The target is a thioredoxin domain-containing protein from unclassified Candidatus Saccharibacteria.

Target sequence: MADHTKGSENNKILLIEYGDYQCPSCSGAYPNVNTLMEEYGDDVTLVFRNFPLTAIHPNARAAAAVAEAAGLQGKFWEMHDKLYVSQNDWSGLDASKRTTVFNSYAQDLGLDMDKFNADVAGKEAGQKINFDMALGKSVDVAATPTFFLNGKKLDDATSSAIVQGDLTAIKAQLDELIKK

Starting binder: QKRVNNGLSKEAAISLLDMFADYSDNPELLKELKEIIKNGISKELLEAAEKKYPATGADREFINIAYESYYHSLQ

Backbone model:
């Protein structure tokens, strides 16, 4: 149930993302969050938490389980990247076809496939996803992506700008926190 | 671990502990954490509970929730 982080572990600035691998806005934000972390990773720690919108995204929870199972073999971020980069390849598939595609991603990452298939359906992945969803709900996450900067939810304009690739507002806020 | 969720109220923290109680290997830890959160959360009480109950997996995260509630109360 531990958090997945990017950037240095002892940074004072936390950027938390609640995301859904099937969400188009999340896949839109993904490259821009990566760009942000390339520049700010020495000062800012990114935390990713699962918030699959299962009512409207039928493959989102399965994708979350795939990322968590890869994480149990030390490949969370690599699978996280694959799922977003390839979202259009699996998003519209039925359960049988999406499982085949997800297994091909795990094979490409060199995962132990017997362990991966067990862990995708396993207790640890399910508990992490359930816990992340409940935590997001308890802090009024209702849509994805939702960002928190040092515990304060980013305003809609800043979040929408990240999705669209305009990092001006978030960089200004990060620069201000770094100066302190 | 430096993961702070400043929006986690006492009520939300207790609700999460209750909701996921079945994930715990240690019901006495959960009981003590809820009492600490309800009755006067302090860093010293959390540190004492943490030392008394070695925690891994879900129980480690329940301790983290209590710390998040403590840091929220300082704001």
């Amino acid at each position: 149930m531990a958090d997945h982080t990017k950037g240095s572990e002892n940074n004072k600035i936390l950027l938390i993302e609640y995301g859904d691998y099937q969400c188009p806005s999340c896949s839109g934000a993904y490259p821009n969050v990566n760009t942000l972390m390339e520049e700010y990773g020495d000062d800012v720690t990114l935390v990713f938490r699962n918030f699959p919108l299962t009512a409207i995204h039928p493959n989102a929870r399965a994708a979350a389980a795939v990322a968590e199972a890869a994480g149990l073999q030390g490949k969370f971020w690599e699978m996280h990247d694959k799922l977003y980069v390839s979202q259009n390849d699996w998003s519209g598939l039925d359960a049988s076809k999406r499982t085949t595609v997800f297994n091909s991603y795990a094979q490409d990452l060199g995962l132990d496939m017997d362990k991966f298939n067990a862990d995708v359906a396993g207790k640890e992945a399910g508990q992490k996803i359930n816990f992340d969803m409940a935590l997001g709900k308890s802090v009024d996450v209702a849509a994805t992506p939702t960002f928190f900067l040092n515990g304060k939810k980013l305003d809609d304009a800043t979040s929408s700008a990240i999705v669209q690739g305009d990092l001006t507002a978030i960089k200004a806020q990060l620069d201000e926190l770094i100066k302190k | 671990q430096k993961r702070v969720n400043n929006g986690l109220s006492k009520e939300a923290a207790i609700s999460l502990l209750d909701m996921f109680a079945d994930y715990s290997d240690n019901p006495e830890l959960l009981k003590e954490l809820k009492e600490i959160i309800k009755n006067g959360i302090s860093k010293e009480l959390l540190e004492a509970a943490e030392k008394k109950y070695p925690a891994t997996g879900a129980d480690r995260e329940f301790i983290n929730i209590a710390y998040e509630s403590y840091y929220h109360s300082l704001q």

All structures and binding outcomes here are computed predictions, not measurements.

What do E61→S and S69→V do in the binder's fourth helix? The starting design has no reliable pose, so their original contacts are unknown.

Result: The mutant ranks far higher and becomes the reference, the design that later changes build on. S61 hydrogen-bonds to the backbone of target M1 and D3 and rests against F131, while V69 makes no lasting contact. A small polar side chain probably suits position 61, though neither change is tested alone.

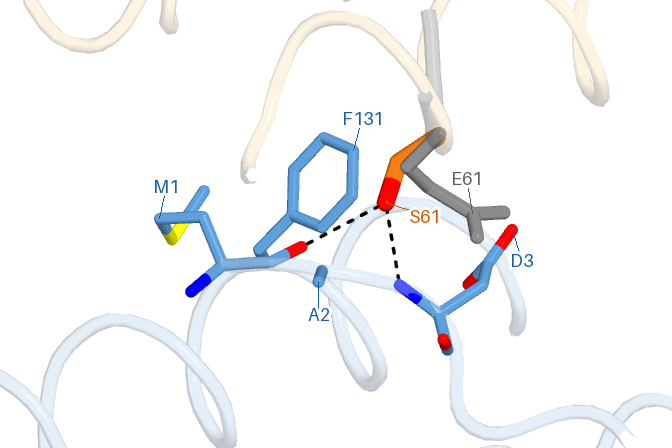
E61→S near target M1, D3 and F131, with the old binder overlaid on the new pose (old side chain gray, new orange, target blue). These views use one predicted model apiece and draw its polar contacts as dashes; the text goes by what most predictions agree on, which may be fewer bonds.

What about F62→L with N64→S? In the same helix, F62 touches target F131 and N64 hydrogen-bonds to target D3.

Result: Computed binding goes down sharply, leaving no dependable pose. Losing the contact between aromatic rings may matter, but either change could be responsible.

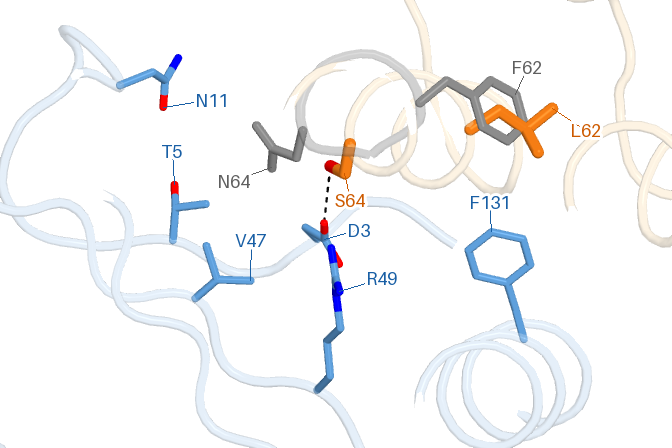
F62→L and N64→S with target D3, V47, R49 and F131.

How does L8→T fare with Y71→H? Loop residue L8 touches target V139. Y71, in helix 4, hydrogen-bonds to the backbone of target N11 and K12 and lies against both, plus L14 and N150.

Result: It ranks lower. H71 keeps most of those contacts, T8 trades target V139 for a backbone bond to G151, and several binder contacts shift elsewhere. The loop may miss its hydrophobic anchor.

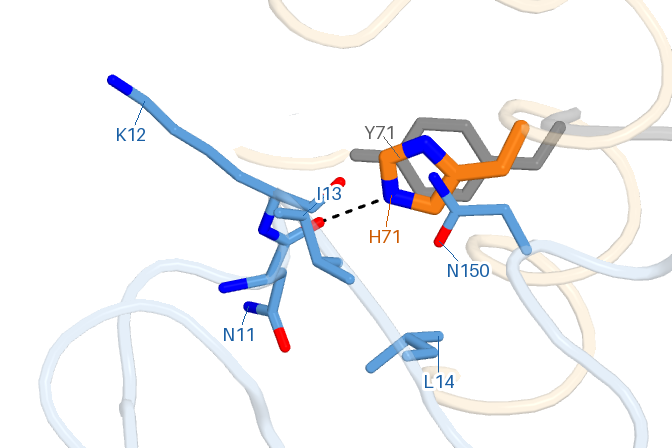
Y71→H beside target N11, K12, L14 and N150.

What if L8→V comes with F20→Y? L8 meets target V139, while F20, in helix 1, sits against target M1, F131 and A134.

Result: The pair ranks worse. V8 still reaches target V139, but Y20 loses target A134. A hydroxyl may suit this nonpolar patch poorly, although the shorter valine could also contribute.

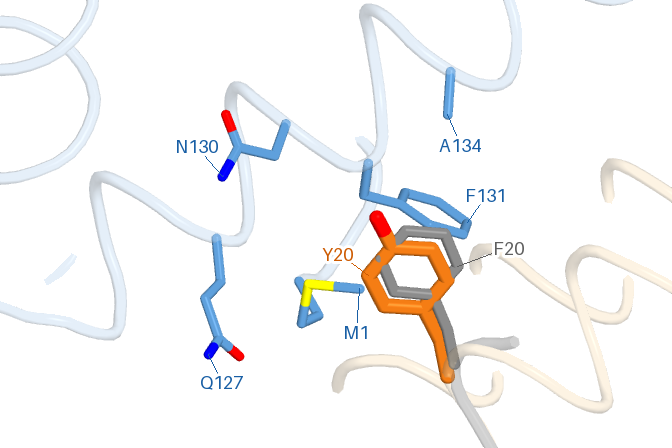
F20→Y among target M1, F131 and A134.

Does A58→V make a difference? This helix 4 alanine touches target M1.

Result: Computed binding goes down. Valine touches the same methionine, so the contacts offer no explanation. Its branched side chain may fit the helix less comfortably.

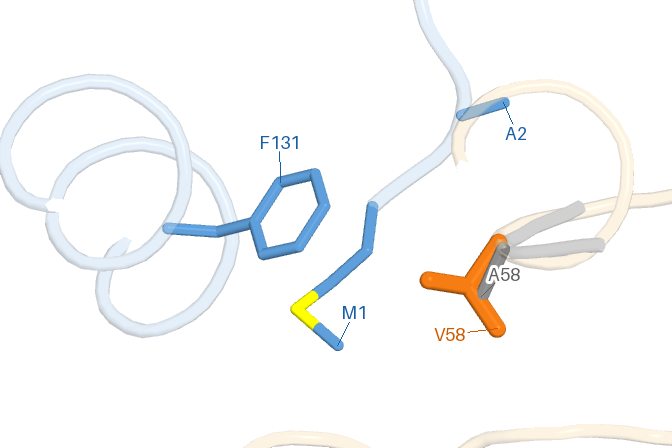
A58→V near target M1, A2 and F131.

What happens with S61→N and Y67→L, both in helix 4? S61 bonds to the backbone of target M1 and D3 and touches F131; Y67 leans on target N11.

Result: This mutant ranks far lower. Both positions keep their partners and N61 adds target A2, though binder F20 leaves target M1. The contacts hardly explain so large a drop; asparagine may be too bulky this close to the target backbone.

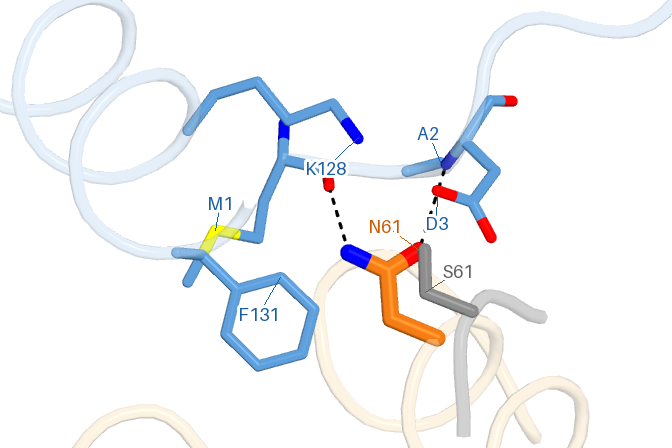
S61→N with target M1, A2, D3 and F131.

How about R3→H with I65→R? Loop residue R3 grazes target D140, and I65, in helix 4, rests on target F131 and L135.

Result: The design ranks worse. H3 has no stable partner. R65 gains a salt bridge to target D3 and a bond to the M1 backbone, but leaves L135 and approaches the target's positive R49. Repulsion and lost hydrophobic packing plausibly outweigh the gains.

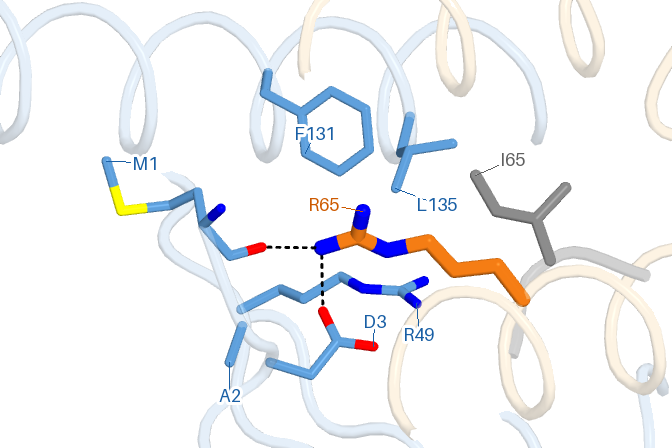
I65→R amid target D3, R49, F131 and L135.

What does L16→R do? This helix 1 leucine lies against target A134 and L135.

Result: Computed binding goes down. Arginine keeps both contacts and hydrogen-bonds to target S138 and the A134 backbone, while binder F20 loses its contact with that alanine. The new bonds may not repay the cost of drawing a charge out of water.

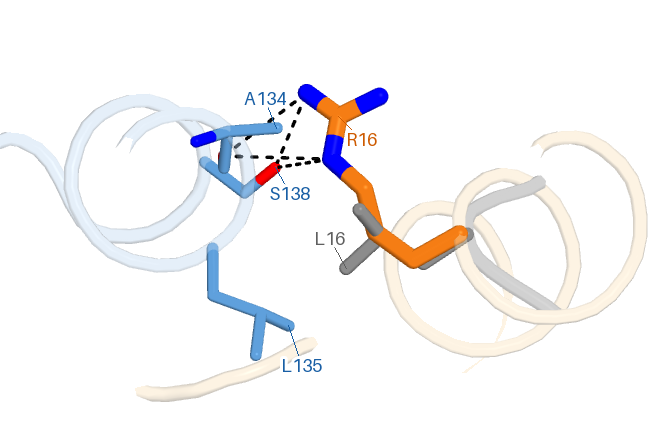
L16→R beside target A134, L135 and S138.

And K43→R, in helix 3? The lysine only brushes target K12.

Result: It ranks higher and becomes the reference. R43 settles against target K12 and hydrogen-bonds to the N11 backbone, although binder F20 and Y71 shed some packing. Arginine's longer reach and additional hydrogen-bond donors probably help it engage this target loop.

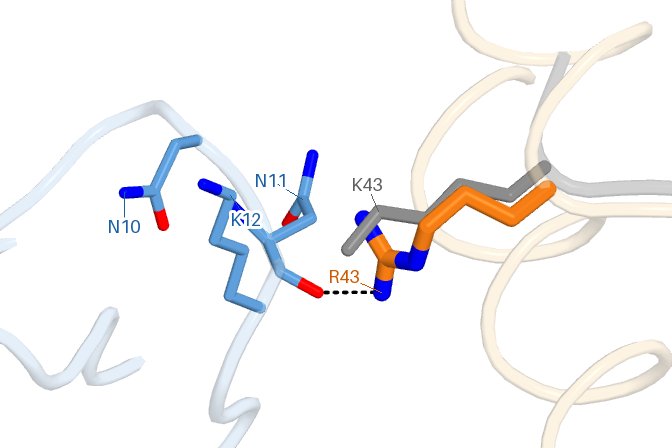
K43→R next to target N10, N11 and K12.

What follows from pairing N6→I with S61→N? Loop residue N6 skims target V139, D140, F148 and K153, while S61 holds the backbone of target M1 and D3.

Result: The mutant ranks far worse, and its pose cannot be placed reliably. Both mutants carrying N61 drop steeply, which casts suspicion on that change without isolating it.

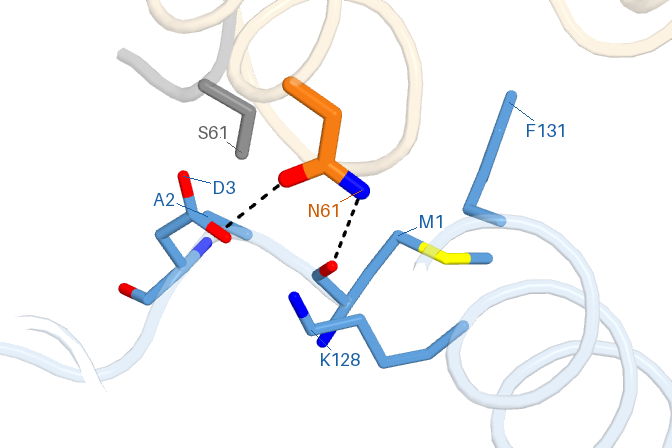
S61→N near target M1, D3 and F131.

How does A58→D compare? It puts a charge where alanine meets target M1.

Result: It ranks lower, despite keeping that contact and adding hydrogen bonds to the backbone of target M1 and A2. Taken with valine, this suggests a preference for small, helix-friendly alanine that contacts alone do not reveal.

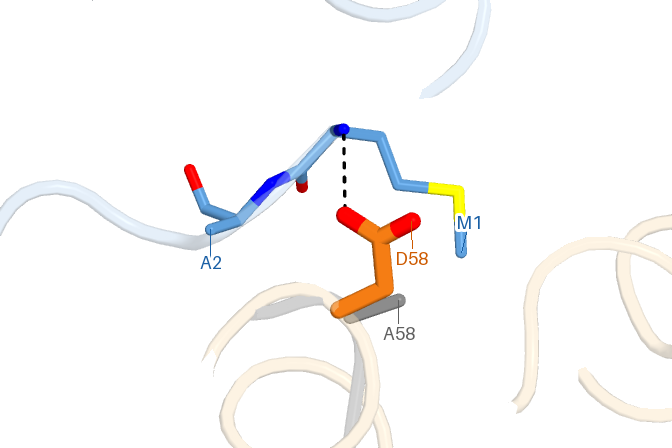
A58→D beside target M1 and A2.

What about N64→I on its own? The asparagine hydrogen-bonds to target D3.

Result: Computed binding goes up, making this the reference. I64 gives up the bond and packs against target D3 and V47. Covering nonpolar surface seems to be worth more here than a hydrogen bond that water can also supply.

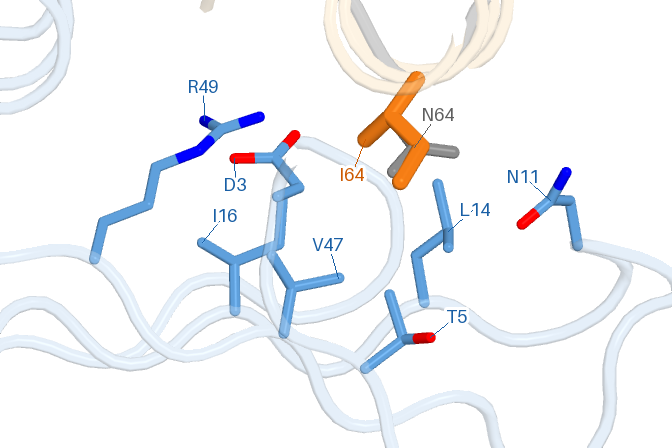
N64→I with target D3, I16, V47 and R49.

What do Y23→P and E68→R do together? Y23, in helix 1, touches target M1 and Q127. E68, in helix 4, touches target I16 and forms a salt bridge with R49.

Result: Computed binding goes down steeply, and no trustworthy pose remains. Proline may disrupt the helix, and arginine would face a like charge at target R49. Either could be enough.

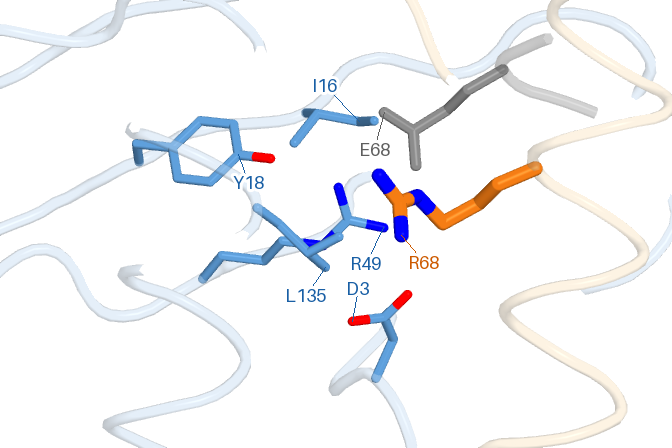
E68→R near target I16, Y18 and R49.

What if two tyrosines become leucines, Y23→L and Y71→L? Y23 contacts target M1 and Q127; Y71 bonds to the backbone of target N11 and K12 and rests on K12, L14 and N150.

Result: The ranking is about level, and the reference stays. L23 only grazes target Q127, while L71 keeps the packing without the bonds. New contacts, including a backbone bond from binder H72 to target N150, may offset the losses.

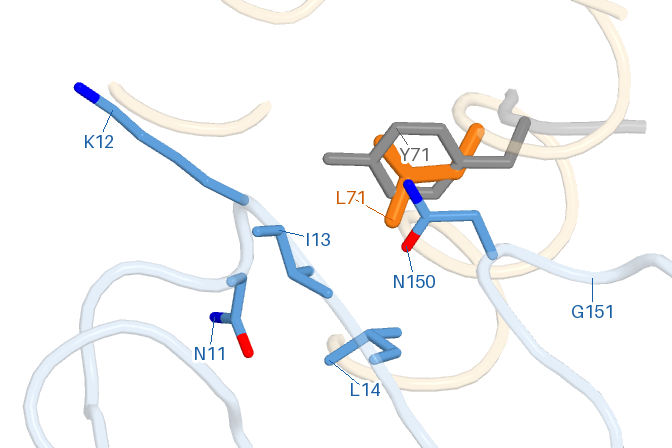
Y71→L among target K12, L14 and N150.

Does I63→V matter? This helix 4 isoleucine scarcely reaches target N11.

Result: Computed binding is essentially unchanged, and the change is not kept. Valine makes the same glancing contact, so the missing methyl group probably does little at the interface.

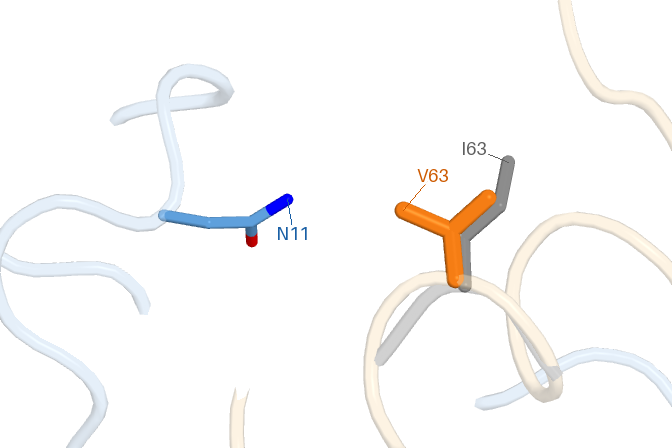
I63→V beside target N11.

How do R3→E and F20→L fare? Binder R3 has no consistent partner, while F20 lies on target M1 and F131.

Result: Together they rank worse. E3 stays unengaged and L20 keeps both partners, but binder S61 and F62 lose target F131 as binder L16 gains it. The ring at position 20 may help organize this cluster.

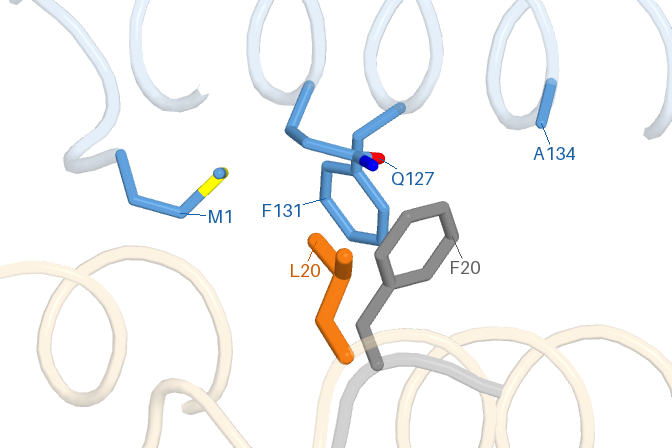
F20→L with target M1, Q127, F131 and A134.

What happens when I65→V accompanies Y71→L? I65 touches target F131 and L135; Y71 bonds to the backbone of target N11 and K12 and lies against K12, L14 and N150.

Result: The mutant ranks better and becomes the reference. V65 keeps only target L135, and L71 retains the packing but not the bonds. Binder F20 gains target N130, binder F62 gains target M1, and binder H72 forms a backbone bond with target N150. Smaller hydrophobic side chains may let the helices settle more snugly, though neither change can take sole credit.

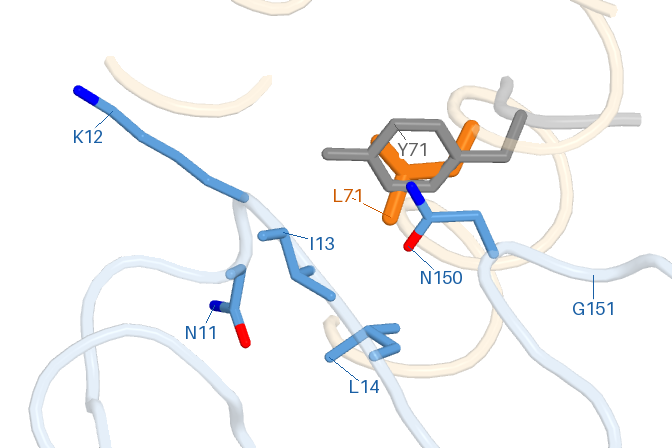
Y71→L near target K12, L14, N150 and G151.

The best design overall ranks far higher than the start and carries K43→R, E61→S, N64→I, I65→V, S69→V and Y71→L.

Final binder: QKRVNNGLSKEAAISLLDMFADYSDNPELLKELKEIIKNGISRELLEAAEKKYPATGADRSFIIVAYEVYLHSLQ

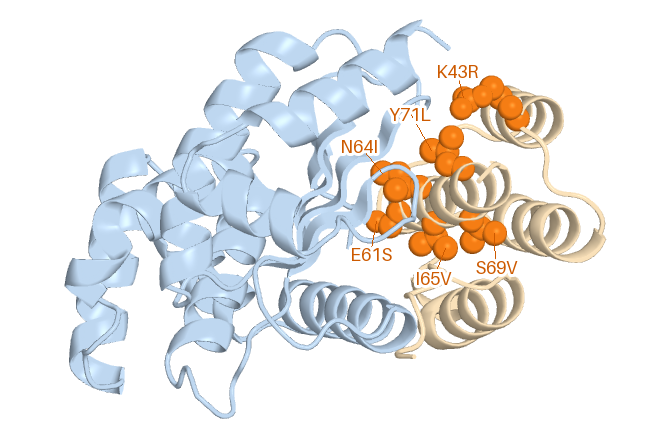
The final complex, with the target pale blue, the binder pale orange and side chains that differ from the start as orange spheres.

The predictions favor a binder that covers the target's M1, F131, A134 and L135 with hydrophobic side chains: leucine at 16, phenylalanines at 20 and 62, and valine at 65. Near the target's N-terminus they favor small residues, with alanine at 58 and a backbone-bonding serine at 61. Binder position 64 prefers isoleucine to asparagine, and arginine at 43 reaches the backbone around target N11. Leucine serves at 8, against target V139, and at 71, against target L14, while glutamate at 68 pairs with target R49.

The predictions argue against larger residues at 58 and arginine at 16. Paired changes also cast doubt on asparagine at 61, positive charge at 65 or 68, proline at 23, and replacements for binder L8, F20 or F62. Extra hydrogen bonds alone are a poor guide here, since several mutants gain them while computed binding goes down.